Designing a minibinder against a Listeria DMP19 domain protein

The target, a DNA mimic protein DMP19 C-terminal domain-containing protein from Listeria (possibly just one domain of it): MTYDEFTELAQSFLKKDSEGQPLTNGEKLIVAQYTYEDYVPMDGILLTYYNFNAEMLDLLIEAYTKLDDKENLELIESFAKWAEKINRDEDYSTVMAKLSDEDLEFLDNISDNYPLGEEESYSNILLEE

The starting design, a minibinder of 69 residues: LFAELMRLLRRLPERERQAVYRARRAILRRVARRLAANGIRGREADRIVREAQDELYEIFYPYVSRLLQ

Structure prediction before any mutation:
């Protein structure tokens, strides 16, 4: 599907979720991919992680495993490992203030290496069992 | 409206798009550091960061629109 079709699909599932209706696992995978690809470049991976629940990382790993996207999978797995050292009970600003220059460079590298979204079309395979 | 800004950004050449992304992330990082420096923490800090995200949308949307003219 095209990027515009994918975006409309993901937004319909976000609306469904906001209205209190449960999402299927495939619908969650679509939302996770949309969130990663559109929010991480804009807000950075750490702030995006704070705005979404911890389930996001597991969903992203599953989504990009199904898509056979080794590049994004490597980035997400390296962030997930790095994130073991932070206390998510602390607010984003407090965590950011404690980060070294090396941590900031690591996070910027992940945020700069998101997919362009014009190639490797968005796939309905995530909705299939 | 976030999706509307993303559609505009995808029309920019990659170099300009990346510059916009980096500028936005830099501003958000500066907001976070200023909150911490002033002892603003917890839910109040999180709310201010989220408000900044929304305000930056209002600033960047017309800016990107002008770049595409």
């Amino acid at each position: 599907m095209t990027y515009d079709e994918f975006t409309e699909l993901a937004q319909s599932f976000l609306k469904k979720d906001s209205e209190g209706q449960p999402l299927t696992n495939g619908e969650k995978l679509i939302v996770a991919q949309y969130t990663y690809e559109d929010y991480v470049p804009m807000d950075g991976i750490l702030l995006t992680y704070y705005n979404f629940n911890a389930e996001m990382l597991d969903l992203l790993i599953e989504a990009y495993t199904k898509l056979d996207d080794k590049e994004n999978l490597e980035l997400i797995e390296s962030f997930a490992k790095w994130a073991e050292k932070i206390n998510r009970d602390e607010d984003y600003s407090t965590v950011m203030a404690k980060l070294s220059d090396e941590d900031l460079e690591f996070l910027d590298n992940i945020s700069d290496n998101y997919p362009l979204g014009e190639e490797e079309s968005y796939s309905n395979i995530l909705l299939e069992e | 409206l976030f999706a509307e800004l993303m559609r505009l950004l995808r029309r920019l050449p990659e170099r300009e798009r990346q510059a916009v992304y980096r500028a936005r992330r830099a501003i958000l990082r500066r907001v976070a550091r200023r909150l911490a420096a002033n002892g603003i923490r917890g839910r109040e800090a999180d709310r201010i960061v989220r408000e900044a995200q929304d305000e930056l949308y209002e600033i960047f949307y017309p800016y990107v629109s002008r770049l595409l003219q």

The target site is mostly helical and mixes acidic residues (D4, D38, D43, D91, D108, D112) with nonpolar and aromatic ones (P41, M42, L47, Y92, M96, Y114). The binder's first helix lies against target D38 and M42, its second runs past D112, D43 and M96, and a loop and the third helix meet D91, L47 and N51.

All structures and binding outcomes here are computed predictions, not measurements. Each round tests one substitution in the binder against the baseline, the best design so far.

1. Before R22→E goes on the order sheet, does it hurt binding? Prediction: yes, binding suffers badly. In the second helix, binder R22 forms a salt bridge with target D112, whereas glutamate finds no lasting partner. The binder shifts, and its M6, L9 and Y21 all lose their packing against target M42. Reversing the charge probably turns attraction to this acidic patch into repulsion. The baseline keeps R22.

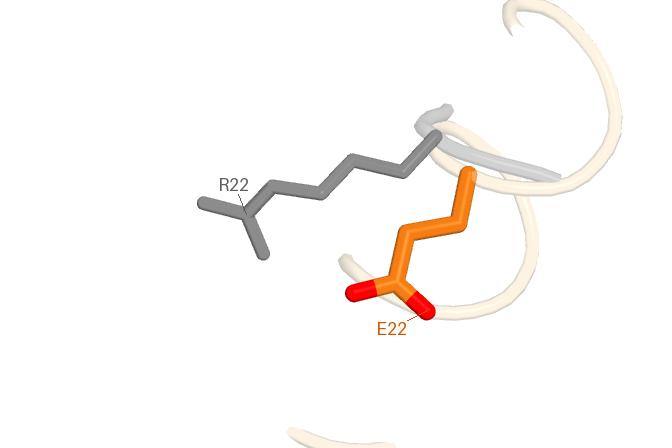
R22→E, with the old binder overlaid on the new placement, the old side chain gray and the new one orange; target residues, blue in close-ups, are too distant to appear here. Throughout, dashed lines are the polar contacts of just the one model drawn; a bond that most other predictions lack is treated as absent in the text.

2. How does D46→Y affect the binder's recognition of the target? Prediction: recognition suffers. Binder D46, in the third helix, rests against target D91 even though both are negative. Tyrosine removes that repulsion but gives up the packing and only grazes target N51. The large ring seems a poor fit here, and it is not kept.

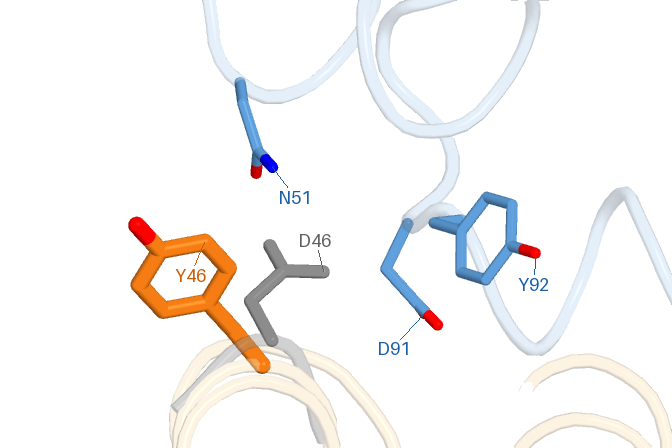
D46→Y, with target N51, D91 and Y92.

3. Is binding lower or higher after R25→L? Prediction: much lower. From the second helix, binder R25 hydrogen-bonds to the backbone of target P41, lies against D43, G44 and S111, and forms a salt bridge with D112. Leucine can make neither polar link and instead meets target M96, L104 and L107. The binder moves, and its R24 and L28 lose their contacts with target D43. The new hydrophobic packing apparently cannot replace the polar network, so R25 stays.

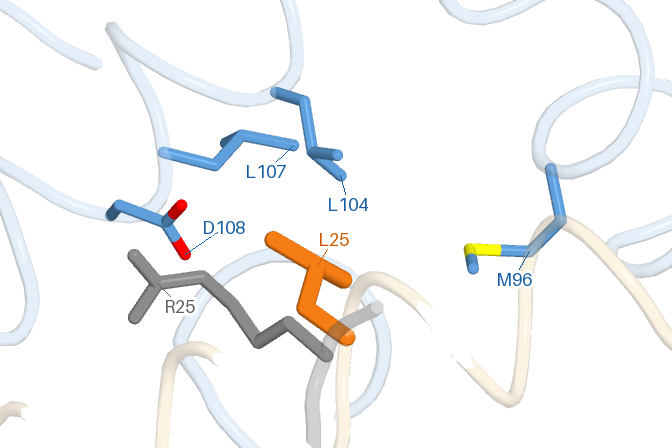
R25→L, with the old binder overlaid on the new placement, beside target M96, L104, L107 and D108.

4. Would ordering R41→S cost us any binding? Prediction: yes, binding weakens. Binder R41, in the loop, only brushes target D91 and T94, and serine retains the light touch on T94. That small difference explains little. Nearby, however, binder G42 loses its backbone hydrogen bond to target D91, and binder A32 comes away from target Y92 and S93. Although new contacts form elsewhere, a disturbed loop may account for the loss. Serine is dropped.

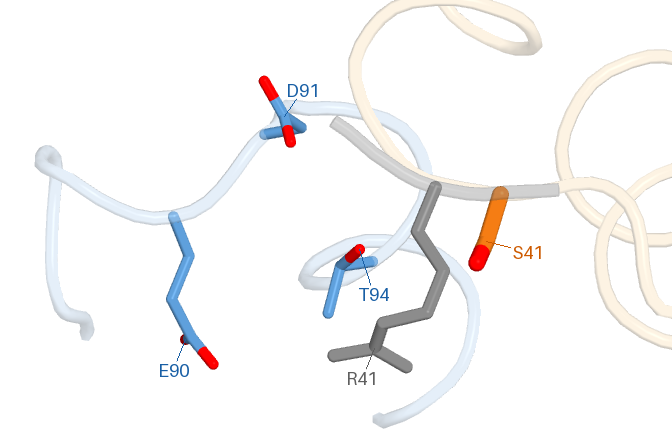
R41→S, with target E90, D91 and T94.

5. What does L28→A do to recognition of the target? Prediction: recognition suffers greatly. Binder L28, in the second helix, packs against target D43, while alanine makes no stable contact. Binder R33 gains hydrogen bonds to the target backbone at M96 and L99, but these do not rescue the design. Leucine's bulk probably fills space that a methyl group leaves empty, and the baseline retains it.

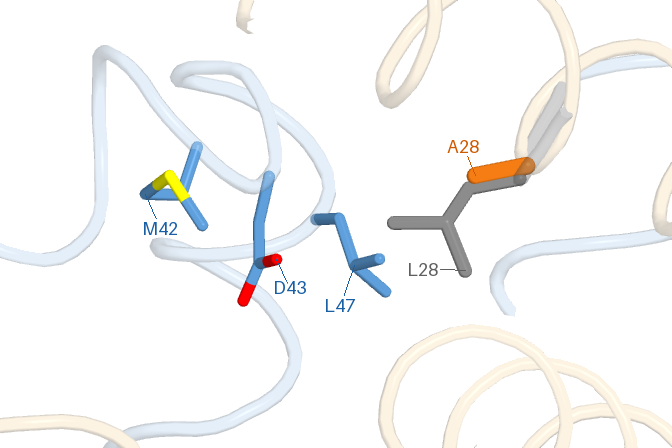
L28→A, with target M42, D43 and L47.

6. Does binding fall or rise with A32→K? Prediction: it falls sharply. Binder A32, further along the second helix, nestles against target Y92, S93 and M96. With lysine, the binder cannot be placed reliably on the target, so there are no new contacts to interpret. A long, charged side chain plausibly has no room where alanine sits. A32 remains.

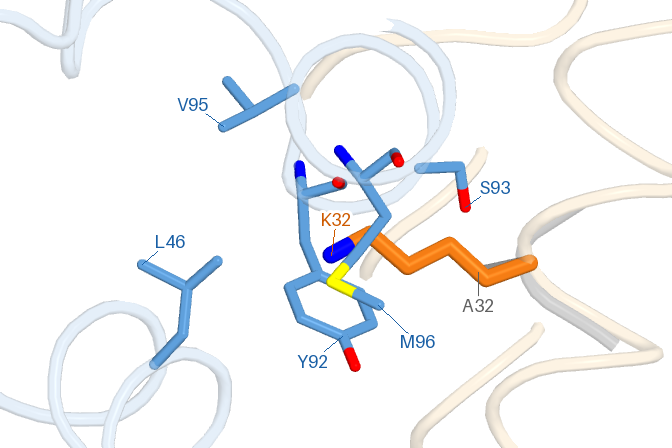
A32→K, with the variant overlaid on the earlier design's placement, among target L46, Y92, S93, V95 and M96.

7. Before we order A32→Y, does it harm binding? Prediction: yes, though less than lysine does. Tyrosine keeps alanine's contact with target Y92 but exchanges S93 and M96 for L47. Binder V49 loses its own packing on L47, and binder G42 loses its hydrogen bond to target D91, although binder R41 gains a salt bridge there. Both replacements suggest that this position suits a small residue, and alanine stays.

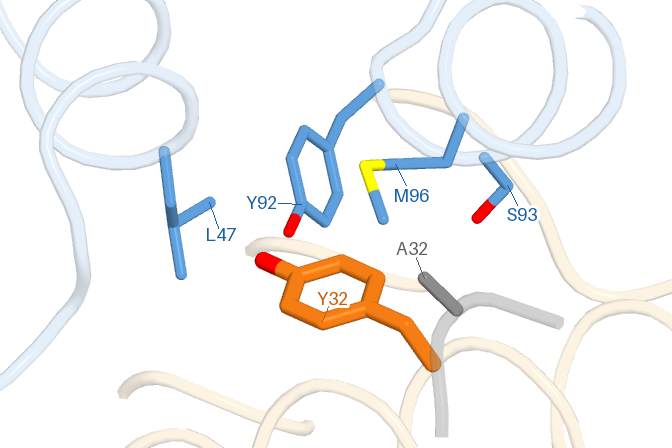
A32→Y, with target L47, Y92, S93 and M96.

8. How well does the binder recognise the target after R25→F? Prediction: far less well. Phenylalanine has neither the charge that pairs arginine with target D112 nor a side-chain donor for the backbone of P41. No dependable arrangement of the complex emerges, so this explanation rests on chemistry alone. The baseline is unchanged.

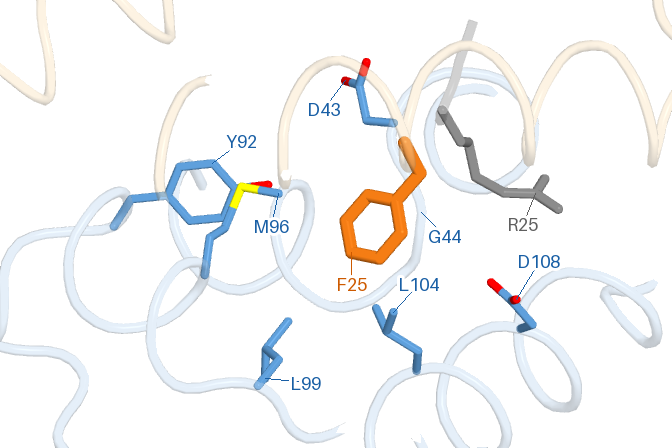
R25→F, with target residues including D43, G44, M96 and D108.

9. Is binding weaker or stronger with R25→Y? Prediction: much weaker. Tyrosine preserves the packing against target D43 and G44, and it both touches and hydrogen-bonds to D108. Arginine's links to target P41, S111 and D112 are gone, however. A neutral hydroxyl seems a poor substitute for a charged group that can bond in several directions, so R25 is retained.

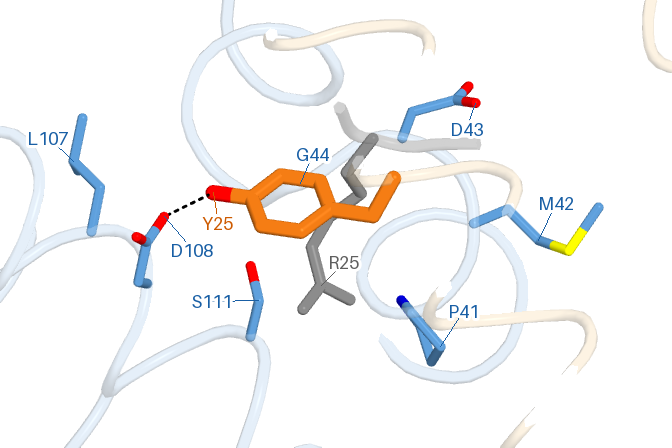
R25→Y, with target residues including P41, D43, G44, D108 and S111.

10. If R24→N goes on the order sheet, does binding suffer? Prediction: no, it actually improves. Binder R24, in the second helix, packs against target M42, hydrogen-bonds to its backbone and forms a salt bridge with D43. Asparagine keeps both M42 contacts and engages D43 through a hydrogen bond. Binder L9 leaves M42, but binder Y57 gains a hydrogen bond to D43, and binder R10 reaches target L116 and Y122. The shorter side chain may let the surfaces settle together better. N24 enters the baseline.

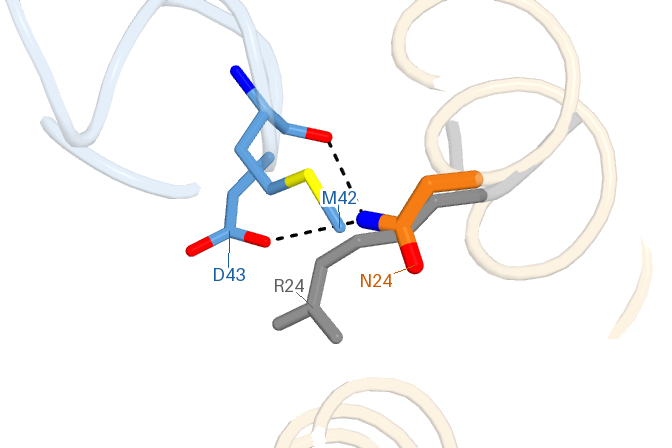
R24→N, with target M42 and D43.

11. What is the effect of D46→N on recognition? Prediction: recognition improves. In the current baseline, binder D46 hydrogen-bonds to the backbone of target Y92 but still sits near the negative D91. Asparagine touches both only lightly. Relief of repulsion is the likely benefit, but tyrosine also removes the charge and fares worse in round 2, so staying close to aspartate's size probably matters too. N46 is carried forward with N24.

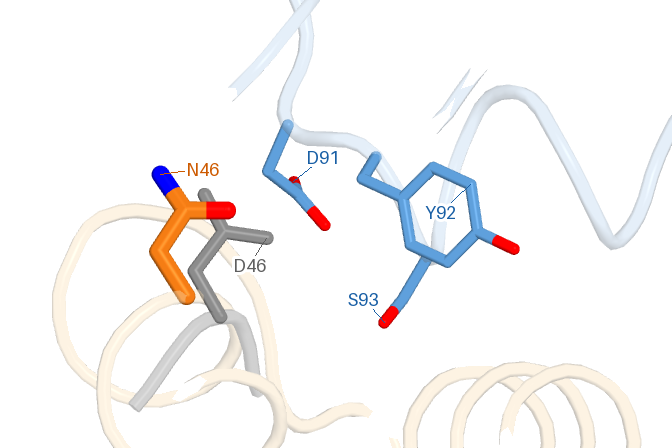
D46→N, with target D91, Y92 and S93.

12. Is binding lower or higher after Y21→L? Prediction: neither; it is essentially the same. At this position in the binder's second helix, leucine covers target P41, M42 and Y114 as tyrosine does. Binder M6, R10 and R17 gain contacts with Y114, while binder N24 loses its hydrogen bond to target D43. Hydrophobic packing appears sufficient, with or without a ring. The baseline keeps Y21.

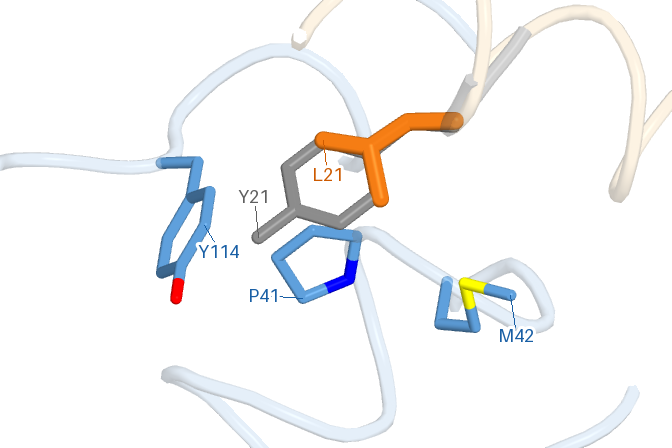
Y21→L, with target P41, M42 and Y114.

13. Before R29→E is ordered, does it hurt binding? Prediction: no, it is essentially neutral. Binder R29, in the second helix, leans on target M96 and forms a salt bridge with D108. Glutamate keeps the M96 contact but brings a negative charge near D108. The contacts do not explain why this is tolerated when the same reversal at position 22 is so costly. R29 stays.

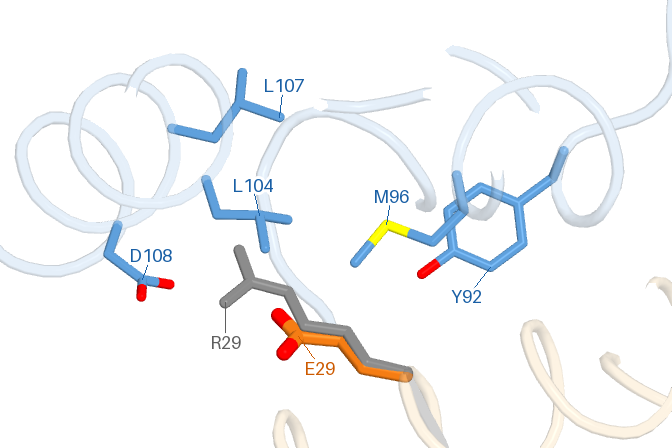
R29→E, with target Y92, M96, L104, L107 and D108.

14. How does recognition respond to R41→T? Prediction: it looks essentially the same. From the binder's loop, threonine skims target D91 and T94 just as arginine does. Its branched side chain might support the loop better than serine does in round 4, but the baselines differ, so that comparison is uncertain. Threonine is not adopted.

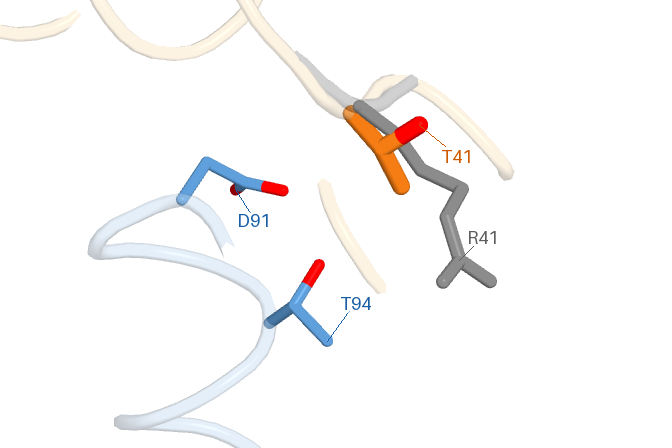
R41→T, with target D91 and T94.

15. Does binding go down or up with R7→K? Prediction: neither; it holds about level. Binder R7, in the first helix, forms a salt bridge with target D4. Lysine lies against target D4 and T7 and pairs with E8 instead. With neighbouring acids on offer, either positive side chain seems able to find a partner. The baseline retains R7.

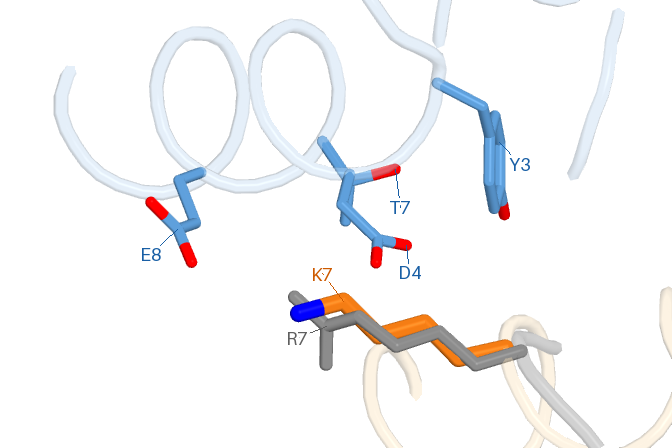
R7→K, with target Y3, D4, T7 and E8.

16. Would adding Q18→R to the order harm binding? Prediction: no, it makes little difference. Binder Q18, early in the second helix, hydrogen-bonds to the backbone of target D112, and arginine does the same. The added charge forms no salt bridge, which may be why it brings no gain. Q18 remains.

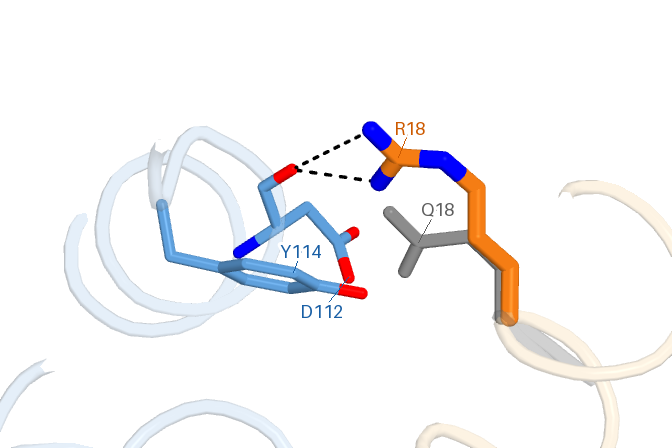
Q18→R, with target D112 and Y114.

17. What happens to recognition with R25→G? Prediction: recognition suffers. In this baseline, binder R25 pairs with both target D108 and D112, alongside its P41 hydrogen bond and its packing. Glycine leaves only a faint contact with target M42, and binder R22 also loses its salt bridge to D112. The penalty is milder than those of leucine, phenylalanine and tyrosine on the earlier baseline, perhaps because a gap is easier to accommodate than mismatched bulk. Arginine stays.

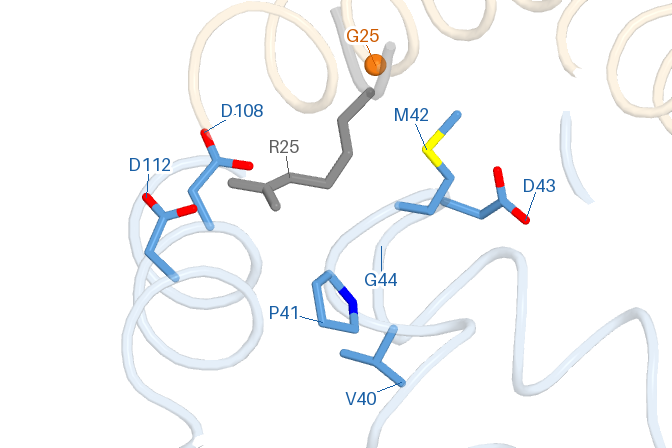
R25→G, with target residues including P41, M42, D43, D108 and D112.

The best design overall carries R24→N and D46→N, and it is predicted to bind better than the start, with a confidently modelled interface: LFAELMRLLRRLPERERQAVYRANRAILRRVARRLAANGIRGREANRIVREAQDELYEIFYPYVSRLLQ

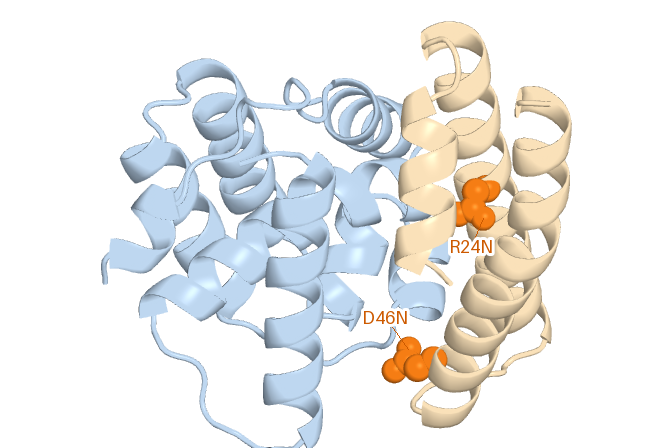
The final complex, with the target pale blue, the binder pale orange and the side chains changed by R24→N and D46→N as orange spheres.

What does this target want from a binder? The predictions favour an interface carried by the second helix: arginines at binder positions 22 and 25 facing the acidic patch around target D112, leucine at 28 against target D43, and a small residue at 32 against target Y92, S93 and M96. They prefer compact, neutral asparagine at binder position 24, where it hydrogen-bonds to target M42 and D43, and at 46, beside target D91. Either tyrosine or leucine at 21 covers target P41, M42 and Y114, and binder positions 7, 18 and 29 each tolerate the one alternative tried.

The predictions argue against a negative charge at binder position 22 or 46, a large side chain at 32 or 46, trimming L28 to alanine, and serine at 41. They also disfavour every tested replacement of binder R25, whose combination of charge, reach and hydrogen bonding appears especially well matched to this site.